# Swapping side chains on a nanobody against a metal-sensitive regulator

The target is the metal-sensitive transcriptional regulator from Tissierellia bacterium.

Target sequence: MEKKAVLNRLRTLQGHMGGIITMLEEDKPCEEVLVQMKAVSSSFSKIQSLIFEHYLDQCIELTGEDREKIRAALKLII

Starting nanobody, numbered sequentially along the chain: QVQLQESGGGLVQPGGSLRLSCAASGDVDSIGVMGWYRQSPGKQRELVATIPFDGDAQHVYSVKGRFTISRENAKNAWYLQMNSLKPEDTGVYYCHAFLQDGAQSWGQGTQVTVSS

In silico complex, binder last:
């Protein structure tokens, strides 16, 4: 996975957090803010998984079998 | 700039189903979070559901279990499947996006009427 793609996903998350800040400044209902915060949490976990998989592919030469084992384990944890 | 267009609204009986669609155009790569809001008569616009580009869909309590937001990334579209509709679900439904810079984009709205 390219560094540019990782940065773009993190910038998307940053924009989402900016949107939540705006909602708080505008006194939006608590439930709406918390729903968006839960969405941010799920996004961070997904991006974290993608970054981890990227580092494994670049830093460690894995066989197809090892690579699939690691991806399967990540789906169970993240 | 991003432009959003809703479709799929209409009149339905209580217990029925509708599927709303939102199509995005323009600078679609800037869309980070998709959502649906609704405005019932005499009330302020309220969040219904949201789904980030990465991550899981989230729904407000009043629609959980009945409504499902989903996304088709390749088509720059997202949807709201509405099941077990109730009269209190009546309102104008707006698709919504948070952009990467924190700005928001809104559709023009589609009417949903649940009436016996």
């Amino acid at each position: 996975m390219e560094k540019k793609a990782v940065l773009n996903r993190l910038r998307t998350l940053q924009g989402h957090m900016g949107g939540i800040i705006t909602m708080l400044e505008e006194d939006k209902p608590c439930e709406e803010v918390l729903v968006q915060m839960k969405a941010v949490s799920s996004s961070f976990s997904k991006i974290q998984s993608l970054i981890f998989e990227h580092y494994l592919d670049q830093c460690i030469e894995l066989t197809g079998e090892d690579r699939e084992k690691i991806r399967a384990a990540l789906k169970l944890i993240i | 700039q991003v432009q959003l267009q809703e479709s799929g609204g209409g009149l339905v009986q209580p217990g029925g189903s509708l599927r709303l669609s939102c199509a995005a155009s323009g600078d679609v790569d800037s869309i980070g979070v998709m959502g649906w809001y609704r405005q019932s008569p005499g009330k302020q616009r309220e969040l219904v559901a949201t789904i980030p580009f990465d991550g899981d869909a989230q729904h407000v309590y009043s629609v959980k279990g009945r409504f499902t937001i989903s996304r088709e990334n390749a088509k720059n579209a997202w949807y709201l499947q509405m099941n077990s509709l109730k009269p209190e679900d009546t309102g104008v439904y707006y698709c919504h996006a948070f952009l990467q810079d924190g700005a928001q984009s809104w559709g023009q709205g589609t009417q949903v009427t649940v009436s016996s």

All structures here are computed rather than measured, so read every binding effect as a prediction.

## Step 1: P52T+D54S+F98Y+G102L

The predicted affinity of P52T+D54S+F98Y+G102L comes out behind the starting design, which remains the running best. In the binder's CDR2 loop, S54 gives up aspartate's salt bridge to target R9 and a backbone hydrogen bond to S43. In CDR3, Y98 loses target G19 while L102 settles against G15. The lost polar links may outweigh the gains.

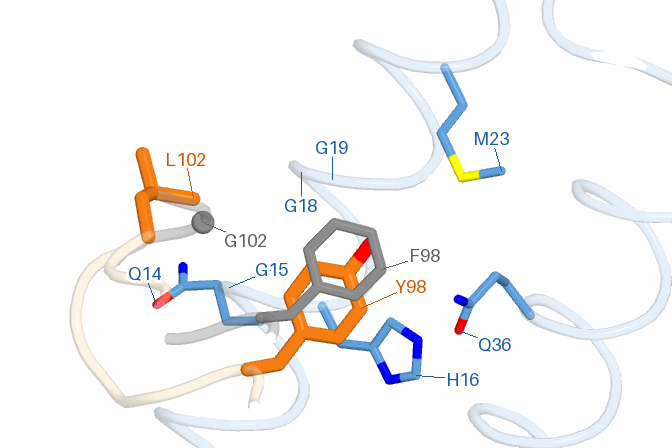
F98Y+G102L near target G15, H16 and G19, with old side chains gray, new ones orange and target residues blue. Each close-up shows one of several predicted models, with close polar atoms joined by dashes; a bond that most other predictions lack is treated as absent in the text.

## Step 2: G32A+V33L

For G32A+V33L, modeled affinity falls sharply. In CDR1, A32 now meets target T12 and G15, and L33 keeps valine's contact with H16. However, binder F98 loses that histidine, perhaps displaced by the larger leucine.

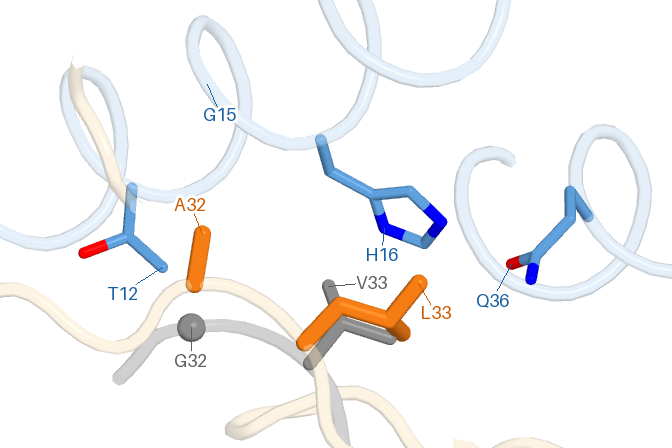
G32A+V33L beside target T12, G15 and H16.

## Step 3: G32T+G102S

With G32T+G102S applied, predicted binding is enhanced, and both swaps enter the running best. Where glycine only grazes target T12, threonine rests against T12, G15 and H16. Binder S102 merely skims the target, so filling space along this helix is the likelier benefit, though neither swap is tested alone.

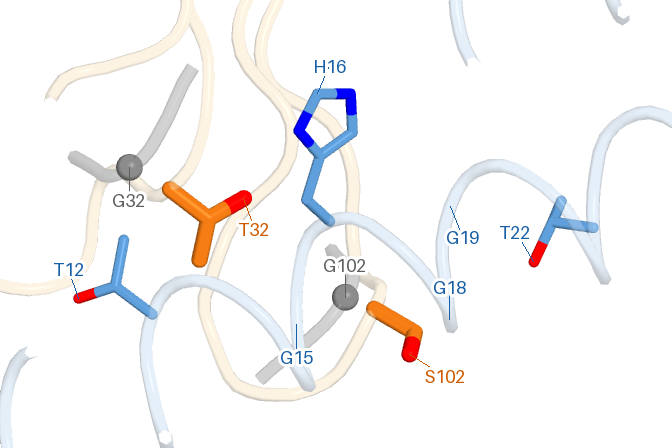
G32T+G102S with target T12, G15, H16 and G18.

## Step 4: D54S+F98L

The computed affinity of D54S+F98L comes out far behind the running best. No reliable pose emerges, so the new contacts are unknown. The swaps remove the charge paired with target R9 and the ring covering G19 and M23, and either loss could matter.

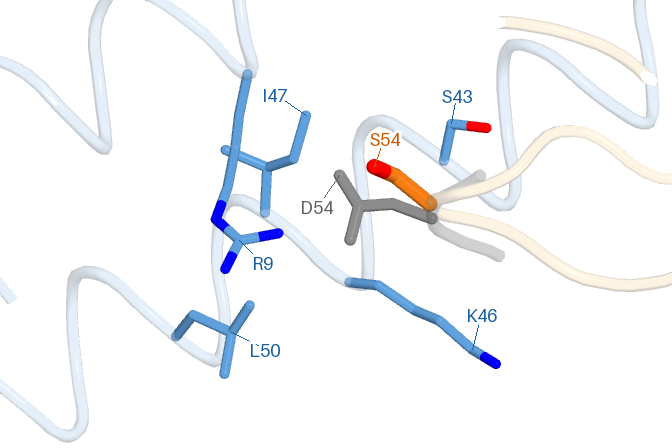
D54S among target R9, S43, K46 and I47.

## Step 5: T32Y+D54Y

For T32Y+D54Y, predicted affinity falls steeply. Binder Y32 keeps threonine's contacts and adds a hydrogen bond to the target's G15 backbone. Binder Y54, however, lies against target R9 and T12, without the salt bridge or the hold on S43, K46 and I47. Leaving that patch probably costs more than the new bond returns.

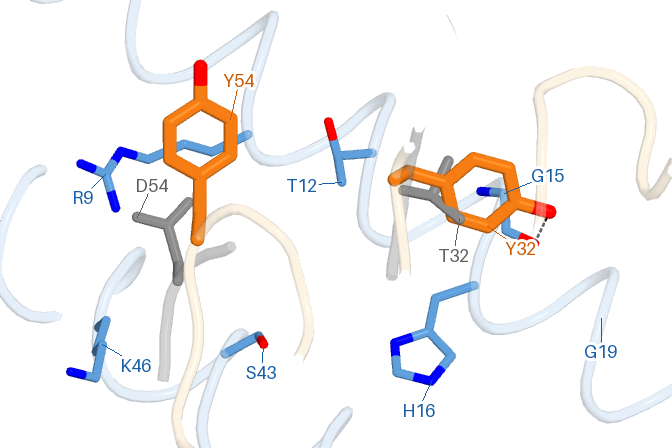
T32Y+D54Y near target R9, T12, G15 and S43.

## Step 6: T50N+D56T+Q58E+Q104L

With T50N+D56T+Q58E+Q104L applied, binding is expected to be greatly reduced. In the running best, T50 hydrogen-bonds to target Q36, D56 to target S42, and Q58 leans on target K38 and A39. The variant cannot be placed with confidence, so disruption of this CDR2 stretch is only a guess.

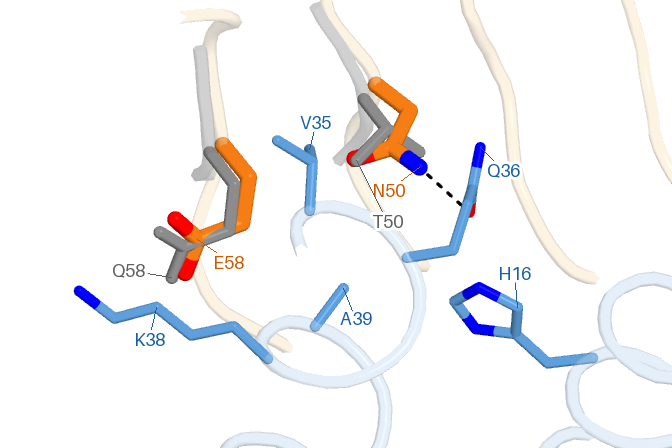
T50N+Q58E facing target Q36, K38 and A39.

## Step 7: T32A+V33A+D54F+Q100R

The predicted affinity of T32A+V33A+D54F+Q100R comes out ahead, making it the running best. Binder F54 sacrifices the salt bridge but nestles among target R9, K46, I47 and L50, keeping the backbone bond to S43. Arginine and lysine have long hydrocarbon stems, so an apparently charged patch can suit a nonpolar ring.

The alanines still touch target T12 and H16, and binder R100 hydrogen-bonds to target N8. Unchanged residues gain too: D56 forms a salt bridge with target K46, and F98 recovers target H16. The credit belongs to the combination.

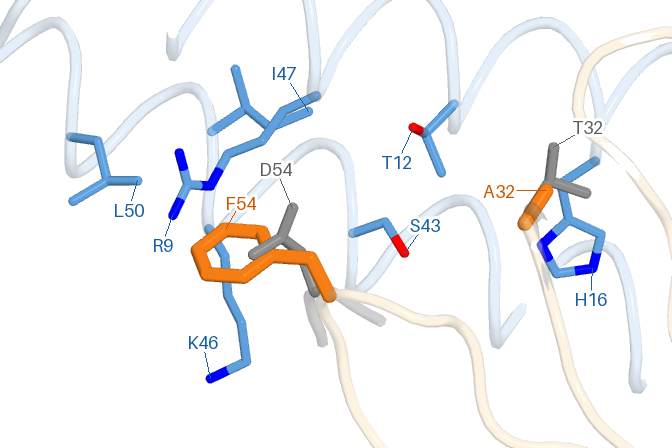
T32A+D54F with target R9, T12, K46, I47 and L50.

## Step 8: P52Q+G55D+F98S+Q104K

For P52Q+G55D+F98S+Q104K, computed affinity drops far below the running best, and the pose is uncertain. Binder P52 normally sits against target A39, and F98 against target H16, G19 and M23. Polar replacements may serve these surfaces poorly, and replacing proline and glycine could also reshape CDR2.

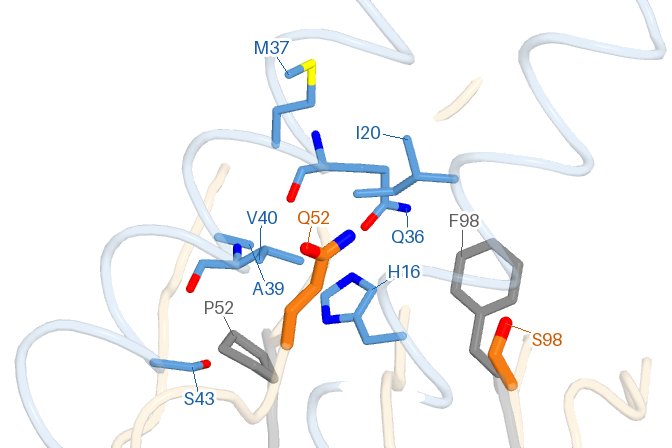
P52Q+F98S laid onto the earlier design's pose, near target H16, Q36 and A39.

## Step 9: F54H+G55S

With F54H+G55S applied, modeled binding is much reduced. Histidine hydrogen-bonds to target R9 but lets go of S43, K46, I47 and L50, while binder D56 loses target S42 and K46. A smaller, more polar ring may fit this patch badly, or the serine may shift the loop.

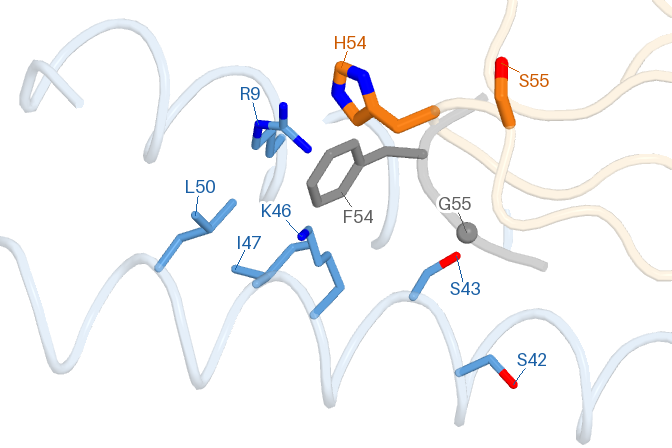
F54H+G55S beside target R9, S42, K46 and L50.

## Step 10: A32V+F98H

The predicted affinity of A32V+F98H trails the running best by a wide margin. Valine adds contact with target G15 and H16, but binder H98 loses that histidine and S102 loses its hydrogen bond to the target's G15 backbone. Similarly sized threonine is tolerated at position 32 in step 3, which casts suspicion on F98H.

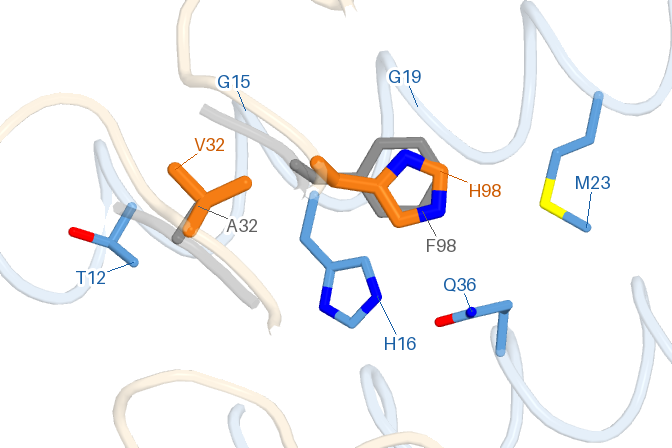
A32V+F98H with target G15, H16, G19 and M23.

## Step 11: G55S+D56I

For G55S+D56I, expected affinity falls a long way. Neither new residue holds a stable contact, and binder F54 loses its backbone bond to target S43. Isoleucine cannot replace aspartate's charge pairing with target K46, and the loss of backbone bonding to S42 as well suggests a displaced loop.

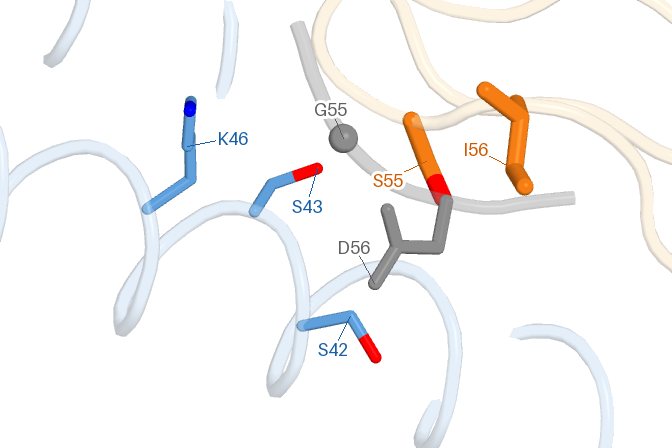
G55S+D56I near target S42, S43 and K46.

## Step 12: G55K+S102F

With G55K+S102F applied, predicted binding is severely weakened, and no dependable pose is found. Phenylalanine lacks the hydroxyl that serine offers the target's G15 backbone, while lysine could bring positive charge near target K46. Both are plausible liabilities.

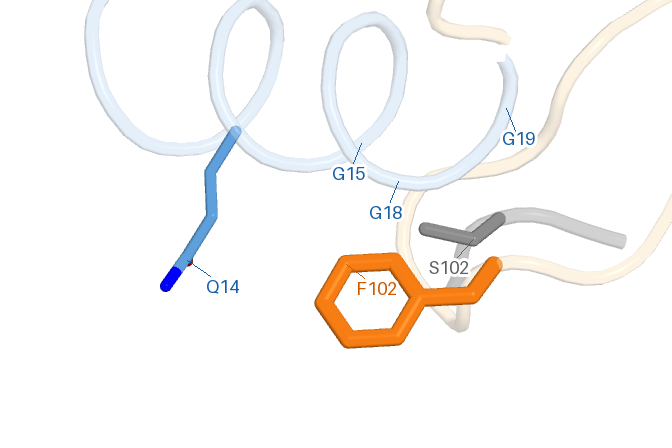
S102F beside target Q14, G15, G18 and G19.

## Step 13: D56T+S102G

The modeled affinity of D56T+S102G comes out behind the running best. Threonine adds hydrogen bonding to target S42 but forfeits the K46 salt bridge, and glycine gives up serine's hold on target G15 and G18. The added bonding apparently cannot cover these losses.

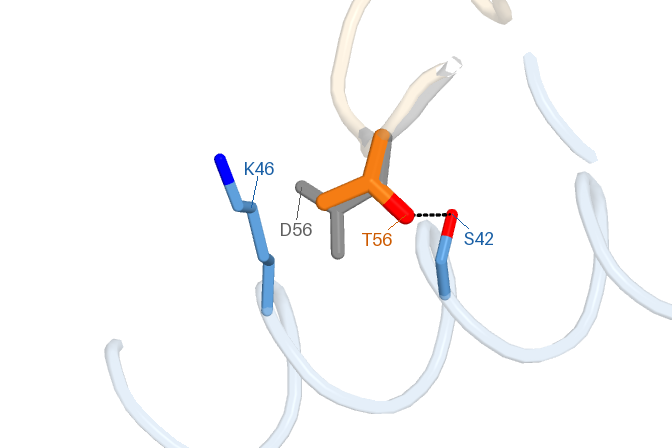
D56T with target S42 and K46.

## Step 14: F53I+F54L+Q58D+R100G

For F53I+F54L+Q58D+R100G, predicted affinity falls heavily. Binder D58 gains a salt bridge to target K38, but D56 loses its own to target K46. Leucine misses target I47 and L50, and glycine drops the bond to N8. A well-matched charge does not rescue this combination.

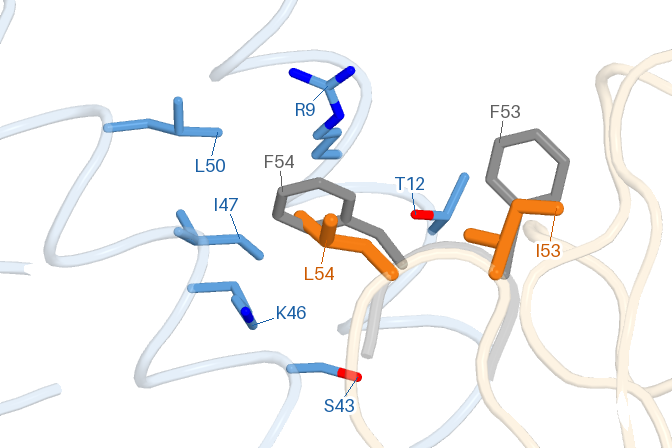
F53I+F54L near target R9, T12, I47 and L50.

## Step 15: F54L+G55S

With F54L+G55S applied, computed binding is strongly reduced. Leucine retains target R9 and I47 but not K46 or L50, suggesting that it fills less of the patch than the ring. Binder S55 now touches target S42, while neighboring D56 parts from it.

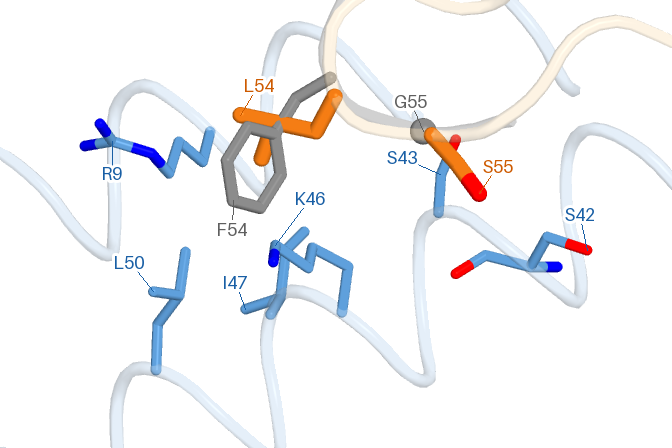
F54L+G55S among target R9, S42, I47 and L50.

## Step 16: I31L+F54L+G55R+S102A

The expected affinity of I31L+F54L+G55R+S102A lands far behind the running best. Binder R55 hydrogen-bonds to target S42 but sits close to K46, where like charges probably repel. Binder L54 again misses target L50, and A102 lacks serine's bond to target G15.

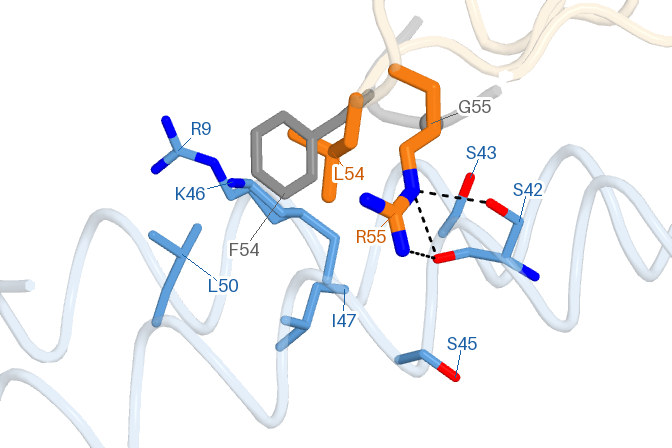
F54L+G55R with target R9, S42, K46 and I47.

## Step 17: P52R+D56R

For P52R+D56R, predicted affinity plunges, leaving no trustworthy pose. One arginine may be too bulky for proline's place against target A39. The other reverses the charge that pairs with target K46.

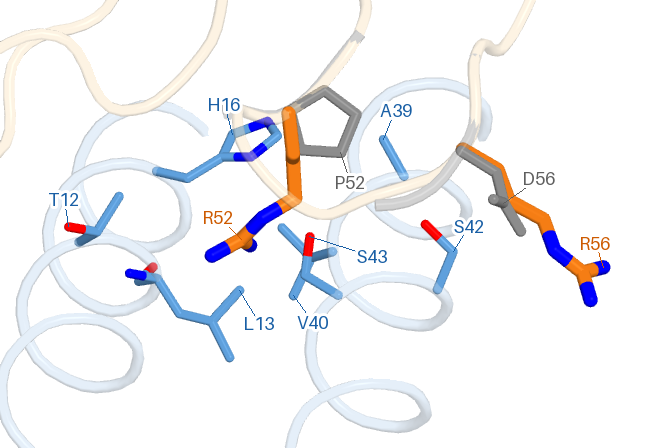
P52R+D56R laid onto the earlier design's pose, near target H16, A39 and S42.

## Step 18: I31F+F53L+F54V+G55I

With I31F+F53L+F54V+G55I applied, modeled binding is greatly diminished. Binder V54 trades target K46 and L50 for T12 and L13, and its backbone bond switches from S43 to R9. Binder I55 meets target R9 and K46, while D56 leaves target S42. The loop seems to settle into a less favorable position despite its new contacts.

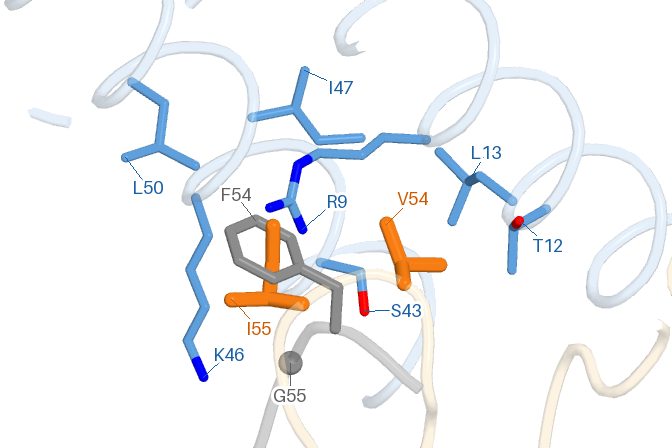
F54V+G55I beside target R9, T12, L13 and K46.

## Step 19: A32L+F54D+D56Y+R100S

The predicted affinity of A32L+F54D+D56Y+R100S comes out far behind the running best. Restoring binder D54 recovers the salt bridge to target R9 but abandons the ring's contacts with K46, I47 and L50. The salt bridge to target K46 and the hydrogen bonds to N8 and G15 also disappear, so the cost is probably shared.

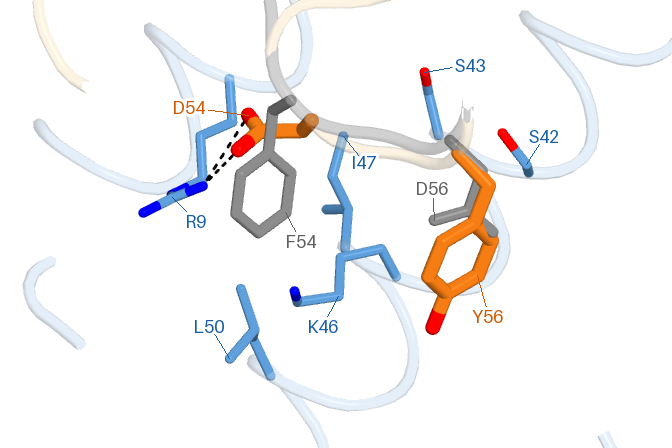
F54D+D56Y near target R9, S42, S43 and K46.

## What this target wants from a binder

The best design comes from step 7. It carries G32A+V33A+D54F+Q100R+G102S relative to the start and is predicted to bind far better, with a confidently modeled interface.

Final sequence: QVQLQESGGGLVQPGGSLRLSCAASGDVDSIAAMGWYRQSPGKQRELVATIPFFGDAQHVYSVKGRFTISRENAKNAWYLQMNSLKPEDTGVYYCHAFLRDSAQSWGQGTQVTVSS

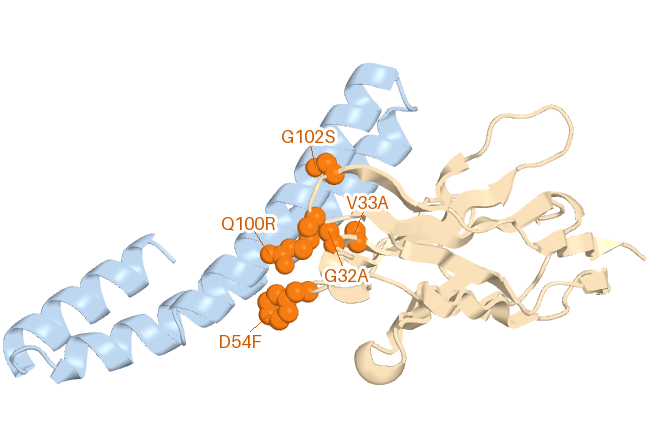
The final complex, with the target pale blue, the binder pale orange and side chains that differ from the start as orange spheres.

In CDR2, the predictions favor a nonpolar ring at 54 against target R9, K46, I47 and L50, glycine at 55, and aspartate at 56 beside target S42 and K46. Every variant replacing G55 fares much worse, possibly because the loop needs glycine's backbone freedom.

Elsewhere they favor small residues at 32 and 33 against target T12 and H16, phenylalanine at 98 over H16, G19 and M23, and hydrogen-bond donors at 100 and 102 for N8 and G15. Binder T50, P52 and Q58, with framework L47, V60 and Y61, complete the interface along target E31 to A39.

The predictions discourage positive charge near target K46, replacing either F54 or F98, and gaining contacts at the expense of CDR2's backbone bonds to target S42 and S43. Because every step combines swaps, each of these preferences remains an inference.